# Substitutions in a nanobody against the RBM15B SPOC domain

The target was the SPOC domain of mouse putative RNA-binding protein 15B (RBM15B).

Target sequence: LSEYAQTLQLGWNGLLVLKNSCFPTSMHILEGDQGVISGLLKDHPSGSKLTQLKIAQRLRLDQPKLDEVTRRIKQGSPNGYAVLLAIQSTPSGPGAEGMPVVEPGLQRRLLRNLVSYLKQKQAAGVISLPVGGSKGRDNTGMLYAFPPCDFSQQYLQSALRTLGKLEEEHMVIVIVRDT

Starting nanobody: EVQLVESGGGLVQPGGSLTLSCAASGSDFIIHRMAWYRQAPGKKRELVAGITLLGIENYMDSVKGRFTISRDNAKNSVYLQMNSLRAEDTAVYYCAASLSPLSGGPFDYWGQGTLVTVSS

The predicted pose of the binder on its target:
Amino acid sequence: LSEYAQTLQLGWNGLLVLKNSCFPTSMHILEGDQGVISGLLKDHPSGSKLTQLKIAQRLRLDQPKLDEVTRRIKQGSPNGYAVLLAIQSTPSGPGAEGMPVVEPGLQRRLLRNLVSYLKQKQAAGVISLPVGGSKGRDNTGMLYAFPPCDFSQQYLQSALRTLGKLEEEHMVIVIVRDT
Amino acid sequence: EVQLVESGGGLVQPGGSLTLSCAASGSDFIIHRMAWYRQAPGKKRELVAGITLLGIENYMDSVKGRFTISRDNAKNSVYLQMNSLRAEDTAVYYCAASLSPLSGGPFDYWGQGTLVTVSS
Repeated sequence: LSEYAQTLQLGWNGLLVLKNSCFPTSMHILEGDQGVISGLLKDHPSGSKLTQLKIAQRLRLDQPKLDEVTRRIKQGSPNGYAVLLAIQSTPSGPGAEGMPVVEPGLQRRLLRNLVSYLKQKQAAGVISLPVGGSKGRDNTGMLYAFPPCDFSQQYLQSALRTLGKLEEEHMVIVIVRDT
Repeated sequence: EVQLVESGGGLVQPGGSLTLSCAASGSDFIIHRMAWYRQAPGKKRELVAGITLLGIENYMDSVKGRFTISRDNAKNSVYLQMNSLRAEDTAVYYCAASLSPLSGGPFDYWGQGTLVTVSS
């Protein structure tokens, strides 16, 4: 999977945060609009790339909820969505360059621990974008962080038909711009 | 390199229907975006509909509700179901493909085209 990720354009790297844990992550573009990624994943006051993405809510992985995510993707097509492959960031791996320093009070953990948590909760992580609130802003959206599940695997199976079996712990990230 | 072959064009009366097909061959790479374009005599080639590897569709305004794009990823094939055809839909229809997953970029591969004529 890391070898596959090296064939993809890096969309974002940084720390996923849940409670007091952080997860060094690289996100590689599978499909969609690069402007959605760069526009929604920046620190609004400074315009710089966000270094942390805090998961504040969960979305249950039931069919009505998943149908709504699909509807948002379709409404945002072609320039209002992006889908990315998220993998563990390592010092020598794809997306290692430019990783932020872990703040005091956060405990660094492997991405597989976040995946296990979300699988146990049968949920995707949800982040409202831009981080820090959207009041008075016109470029807003949502990020969904899916653990491996039927919904997220259907896309990867299409993308990986020539690359073989997917064994590394991963997430599928869906970013949609609000209409 | 990728080769695209269209089929299904022909003569049809206003209000009629046609299905266009396009098969892609000769690629070891994943074909991410596929689209149908059309060009009427004396006019610029224009995007009719596009579809991504995930099956996400987009359409030009004048065909929304009448045309449906679909694809079969296992066959590397794309289809255009055209219903409620009008005289202004008369054009050569071209299949296009891109190996890039990013929206907004140009299409690198084109078929030879298939003629659709809508007339009484």

The site comprised a strand and adjoining loop (Ile29 to Asp33), a patch from Ile73 to Val83, and a helical stretch from Gln154 to Thr162. Numbering is sequential along each chain and follows no antibody scheme. All structures and binding outcomes were computed, not measured. Substitutions always refer to the nanobody, and each candidate was built on the running best and compared with it.

## 1. T52N + I56H

In the nanobody's CDR2 loop, Thr52 hydrogen-bonded to target Glu31, and Ile56 lay against target Ile73 and Tyr81. Predicted affinity fell sharply. The model could no longer place the nanobody reliably, so neither substitution could be blamed individually.

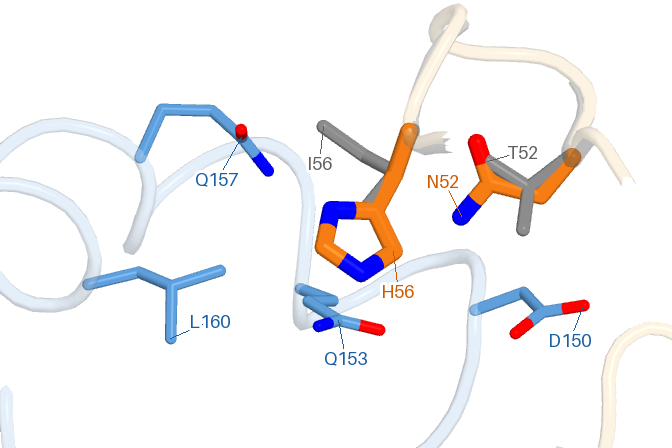
T52N + I56H near target Asp150, Gln153, Gln157 and Leu160 (blue), with the old binder overlaid on the new pose, old side chains gray and new ones orange. Throughout, dashed lines are the polar contacts of just the one model drawn; the description keeps to bonds found in a majority of the models.

## 2. L54E + L102H + S103Y

Leu54 touched target Glu31, Val83 and Tyr155. In CDR3, Leu102 met target Ile29, while Ser103 hydrogen-bonded to target Gly32, Asp33, Pro78 and Asn79. This candidate was far less likely to bind, by the model. Its placement was uncertain, though a negative charge beside target Glu31 or crowding at position 103 may have contributed.

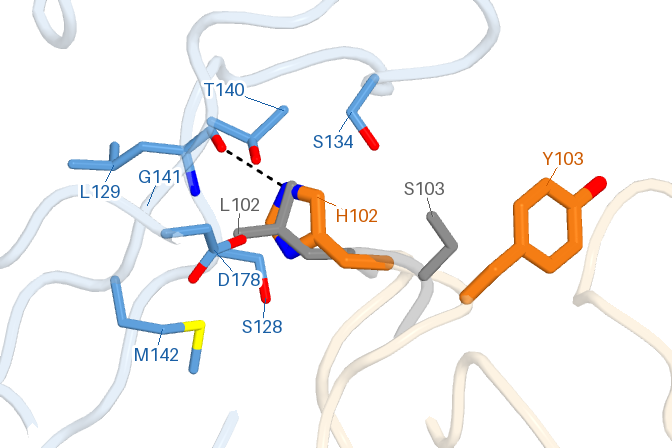
L102H + S103Y near target Ser128, Thr140 and Met142, with the old binder overlaid on the new pose.

## 3. N58F

Asn58 only grazed target Ser77 and Pro78. Predicted affinity was essentially unchanged, and the starting design stayed. The new ring rested on target Pro78, apparently to little benefit.

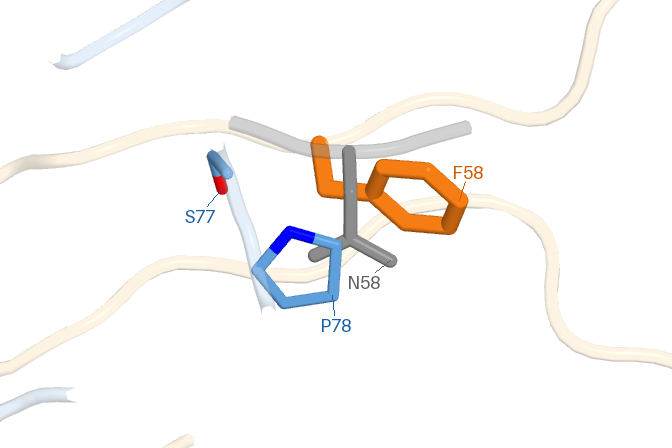
N58F beside target Ser77 and Pro78.

## 4. D28L + L53Y + N58S

Asp28 had no lasting target contact, Leu53 touched target Ser158 and Ala159, and Asn58 skimmed target Ser77 and Pro78. The combination was predicted to stabilize the complex and became the running best.

Tyr53 lay along target Gln157 and Ser158 and hydrogen-bonded to Arg161, while nanobody Ile30 gained contact with target Ser158 and Arg161. Ser58 touched target Pro78, and Leu28 remained unengaged. Fuller coverage of the helical stretch plausibly helped, although no substitution was isolated here.

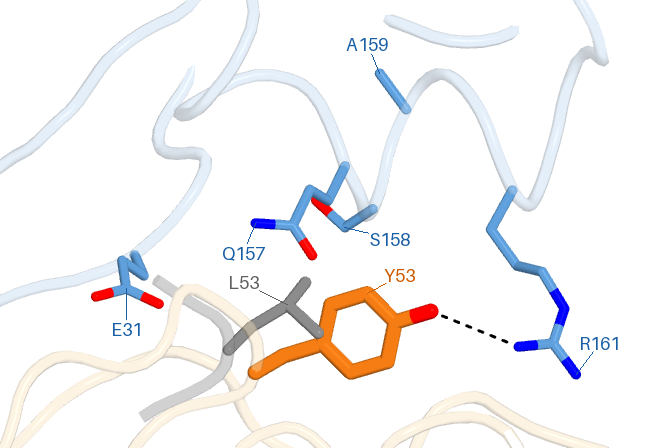
L53Y beside target Gln157, Ser158 and Arg161.

## 5. L54F + S58H

Leu54 now touched target Glu31, Tyr155 and Gln157, and Ser58 met target Pro78. Predicted affinity rose slightly, and both substitutions were carried forward. Phe54 spanned target Leu30, Glu31, Tyr155 and Ser158, while His58 covered target Ser77 and Pro78. Either larger side chain may have improved the fit.

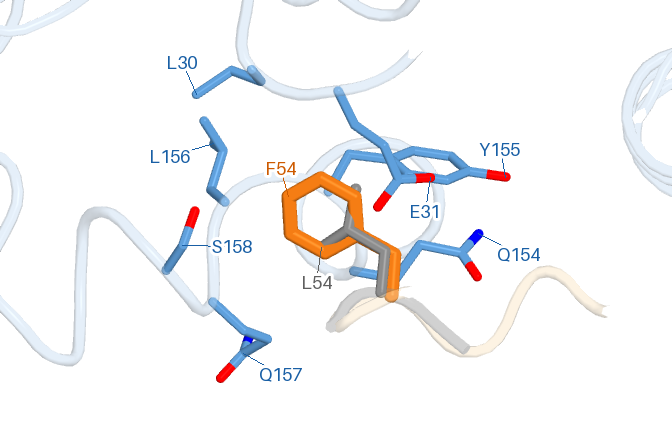
L54F among target Leu30, Glu31, Tyr155 and Ser158.

## 6. Y53L + F54L

Tyr53 engaged target Gln157, Ser158 and Arg161, and Phe54 bridged the target's strand and helical stretch. Restoring both leucines was predicted to destabilize the complex. Leu54 regained target Val83 and a backbone hydrogen bond to Glu31, but Leu53 touched only target Ser158. Nanobody Ile30 also left target Ser158 and Arg161, suggesting a looser hold there.

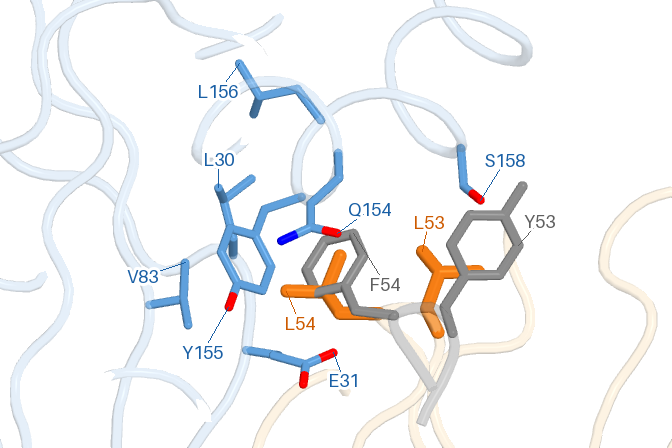
Y53L + F54L near target Glu31, Val83, Tyr155 and Ser158.

## 7. Y53L + F54L + E57D

The same reversions were joined by a substitution at Glu57, whose backbone hydrogen-bonded to target Ser77. By the model, binding became less likely. Asp57 kept that bond and added a salt bridge to target Lys74, which apparently could not offset the contacts lost around target Arg161.

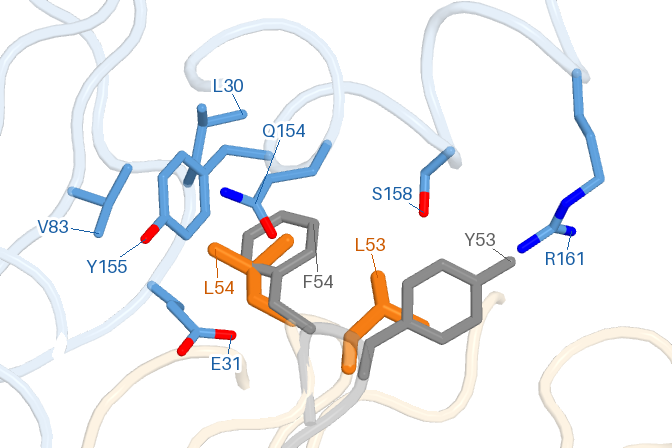
Y53L + F54L near target Glu31, Tyr155, Ser158 and Arg161.

## 8. I56F + H58K

Ile56 sat against target Ile73 and Tyr81, and His58 against target Ser77 and Pro78. Predicted affinity dropped steeply. Phe56 additionally reached target Lys74 and Tyr155, and Lys58 kept only target Pro78. Meanwhile, nanobody Tyr53 lost target Gln157 and Arg161. The bulkier ring may have displaced CDR2, though the lysine could also have contributed.

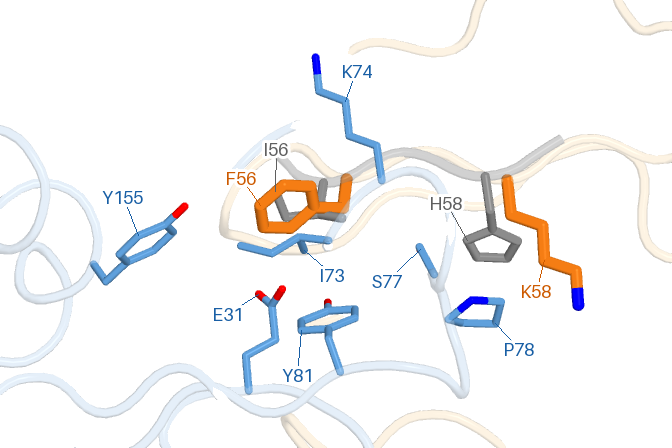
I56F + H58K beside target Ile73, Lys74, Pro78 and Tyr81.

## 9. Y53L + F54L + H58Y

Tyr53 and Phe54 faced the target's helical stretch, while His58 covered target Ser77 and Pro78. The model judged this candidate less likely to bind. Tyr58 preserved the histidine's contacts, but nanobody Leu53 and Ile30 both lacked contact with target Arg161, again pointing toward the paired leucines.

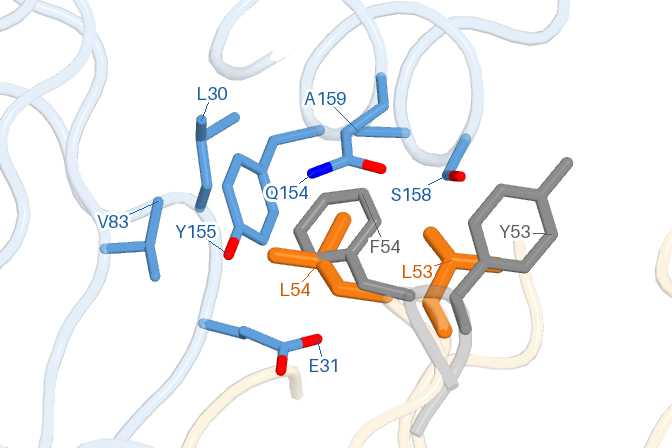
Y53L + F54L near target Glu31, Tyr155, Ser158 and Ala159.

## 10. Y53L + F54L + F107Y

Unlike Tyr53 and Phe54, which both touched target Ser158, Phe107 had no persistent target partner. Predicted affinity fell. Tyr107 found no partner either, so the loss probably came from the leucines, with target Arg161 again released by nanobody positions 30 and 53.

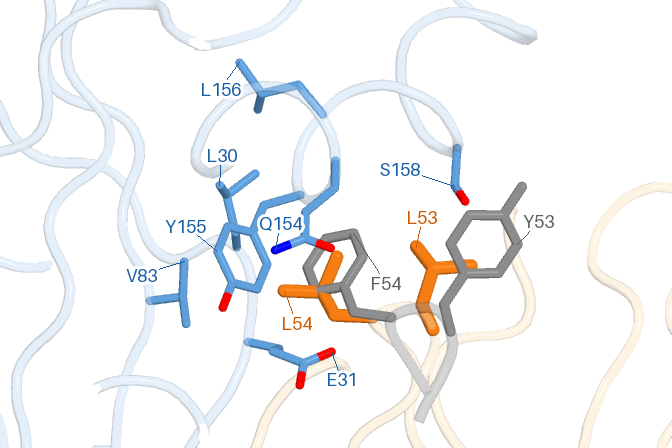
Y53L + F54L near target Leu30, Glu31, Val83 and Tyr155.

## 11. I30H + T52L + L102I

Ile30 in CDR1 touched target Ser158 and Arg161, Thr52 hydrogen-bonded to target Glu31, and Leu102 met target Ile29. The substitutions were predicted to destabilize the complex severely. No dependable pose emerged. Leucine lacks threonine's hydrogen-bonding hydroxyl, but that was only one possible cause.

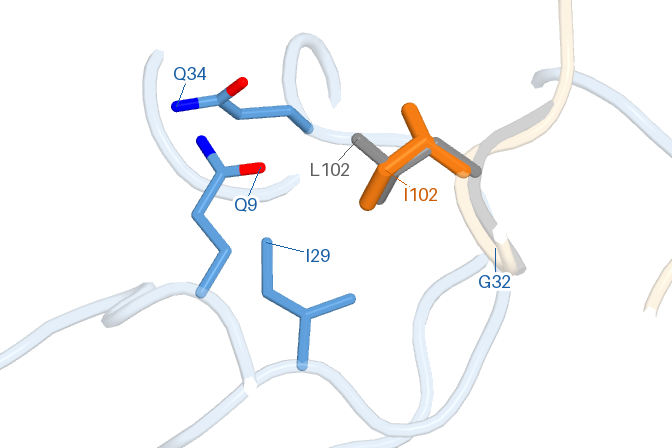
L102I near target Gln9, Ile29, Gly32 and Gln34.

## 12. I30Q

Ile30 offered a nonpolar surface to target Ser158 and Arg161. With glutamine there, predicted affinity fell sharply. Gln30 hydrogen-bonded to both residues, yet nanobody Tyr53 lost its packing against target Gln157 and Ser158, and Phe54 lost target Leu30. Polar groups must shed water to pair, so the new bonds probably could not repay the disturbed packing.

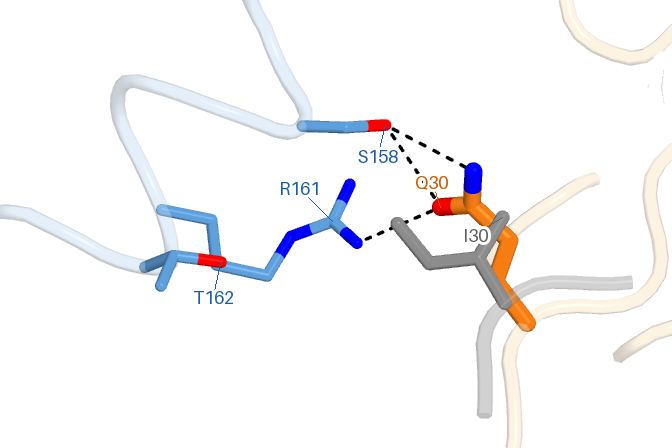
I30Q beside target Ser158, Arg161 and Thr162.

## 13. F54L + H58Y

Phe54 touched target Leu30, Glu31, Tyr155 and Ser158, and His58 met target Ser77 and Pro78. Predicted affinity held about level, leaving the running best in place. Leu54 contacted target Glu31, Tyr155 and Gln157, and Tyr58 kept the histidine's partners. This candidate differed from candidate 9 only in retaining Tyr53, which tied that earlier loss to Y53L.

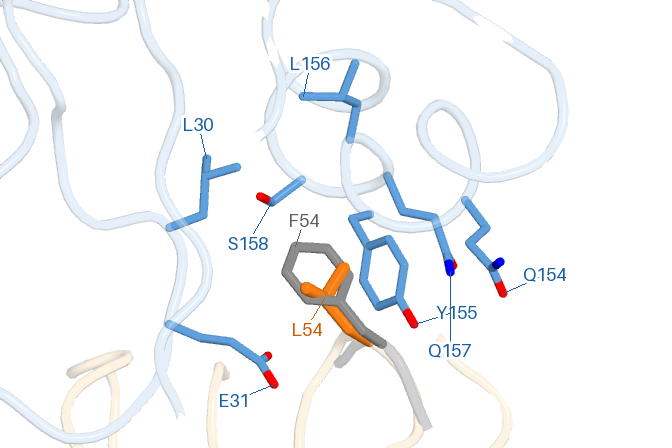
F54L among target Glu31, Tyr155 and Gln157.

## 14. P101N

Pro101 rested on target Leu30 and shared a backbone hydrogen bond with target Gly32. The substitution was predicted to stabilize the complex slightly, giving a new running best. Asn101 kept those contacts and added hydrogen bonds to the backbone of target Ile29 and Leu30. Its amide likely suited exposed strand backbone that proline's ring could not pair with.

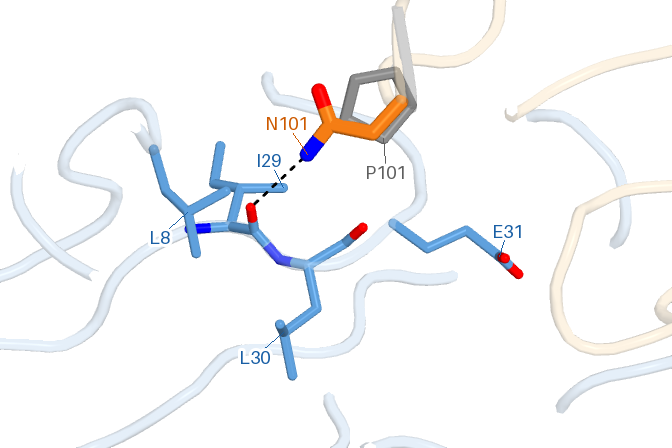
P101N beside target Leu8, Ile29, Leu30 and Glu31.

## 15. F54N + G104S

Phe54 lay between target Leu30, Glu31, Tyr155 and Ser158, while Gly104 brushed target Asn79. Predicted affinity rose a little, and both substitutions joined the running best.

Asn54 stayed against target Tyr155 and hydrogen-bonded to target Glu31 and the backbone of Tyr155, Gln157 and Ser158. Ser104 made no lasting contact. The new polar network was the likelier explanation, although neither substitution was tested alone.

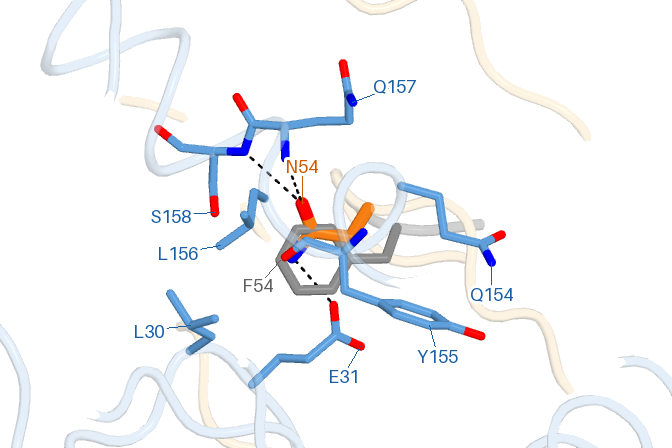
F54N among target Glu31, Tyr155, Gln157 and Ser158.

## 16. Y53L + N101P

Tyr53 covered target Gln157, Ser158 and Arg161, and Asn101 bonded to the target's strand backbone. Reverting both made binding less likely, by the model. Leu53 missed target Arg161, and Pro101 lost the hydrogen bonds to target Ile29 and Leu30. Earlier candidates suggested that both losses mattered.

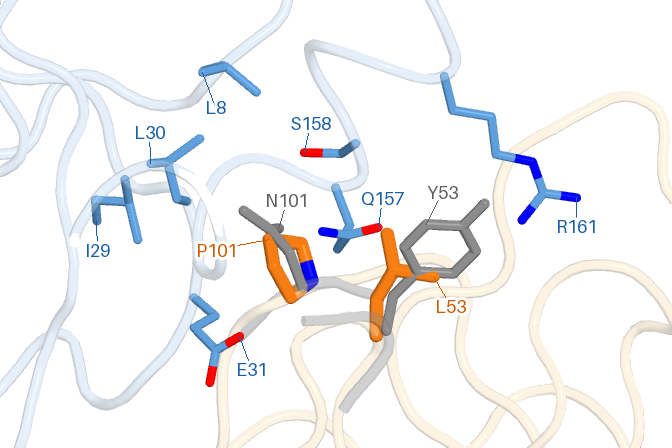
Y53L + N101P near target Ile29, Leu30, Gln157 and Arg161.

## 17. Y53K

Tyr53, lying across target Gln157, Ser158 and Arg161, was replaced alone. A large fall in predicted affinity followed. Lys53 kept only target Ser158, and nanobody Ile30 and Asn54 also lost contacts with the helical stretch. Lysine probably both removed a broad packing surface and brought positive charge too near target Arg161.

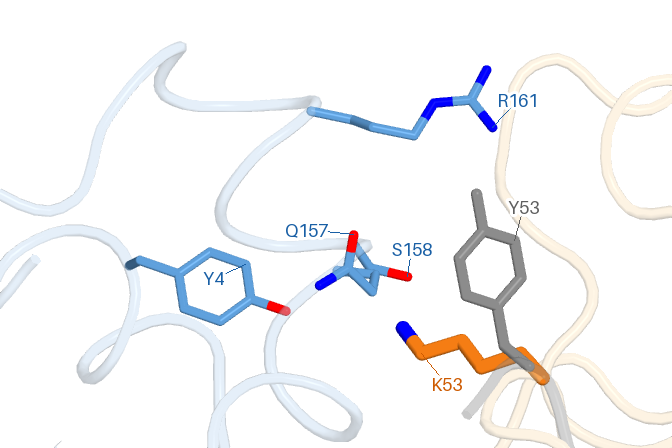
Y53K near target Tyr4, Gln157, Ser158 and Arg161.

## 18. N101L

Asn101 hydrogen-bonded to the backbone of target Ile29, Leu30 and Gly32. Leucine was predicted to destabilize the complex greatly, and left the nanobody's placement uncertain. Losing the amide seemed an insufficient explanation, since proline had been tolerated. Leucine may have been too bulky or favored another loop shape.

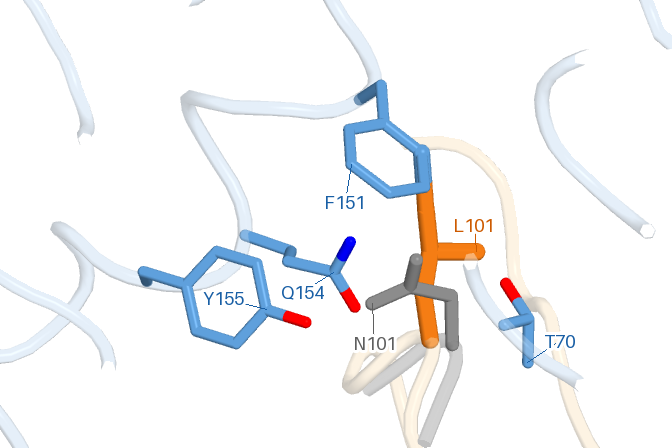
N101L near target Thr70, Phe151, Gln154 and Tyr155, with the old binder overlaid on the new pose.

## The final design and what the target favored

Candidate 15 was the overall best, carrying D28L + L53Y + L54N + N58H + P101N + G104S. By the model, it was far more likely to bind than the starting nanobody, and its interface was confidently predicted.

Final sequence: EVQLVESGGGLVQPGGSLTLSCAASGSLFIIHRMAWYRQAPGKKRELVAGITYNGIEHYMDSVKGRFTISRDNAKNSVYLQMNSLRAEDTAVYYCAASLSNLSSGPFDYWGQGTLVTVSS

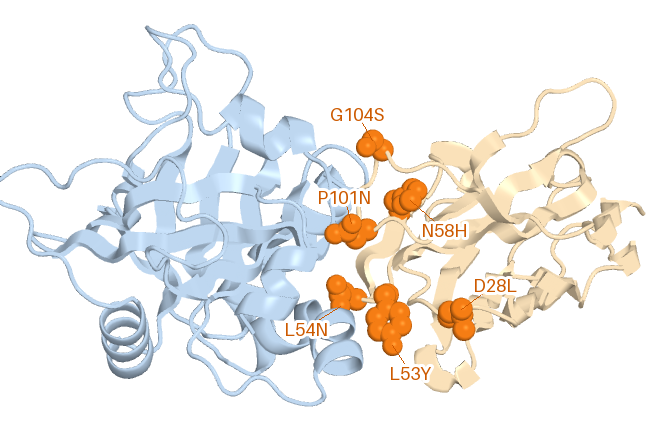
The final complex, with the target pale blue, the nanobody pale orange and side chains differing from the start as orange spheres.

Against target Gln157, Ser158 and Arg161, the predictions favored packing by a tyrosine at nanobody position 53 and a nonpolar isoleucine at 30. Where the target exposed backbone, they modestly favored compact amides: asparagine at 101 and probably at 54, where leucine and phenylalanine also fitted.

The favored designs retained Thr52's hydroxyl for target Glu31, aliphatic Ile56 for target Ile73 and Tyr81, Leu102 for target Ile29, and small, polar Ser103 for target Gly32 and Pro78. These nanobody positions were changed only in combinations, so their individual requirements remained uncertain. Position 58 accepted several side chains.

The predictions argued against lysine or leucine at 53, glutamine at 30 and leucine at 101, and more tentatively against negative charge at 54 or extra bulk at 56. Added contacts tended not to raise predicted affinity when they came at the expense of packing along the target's helical stretch.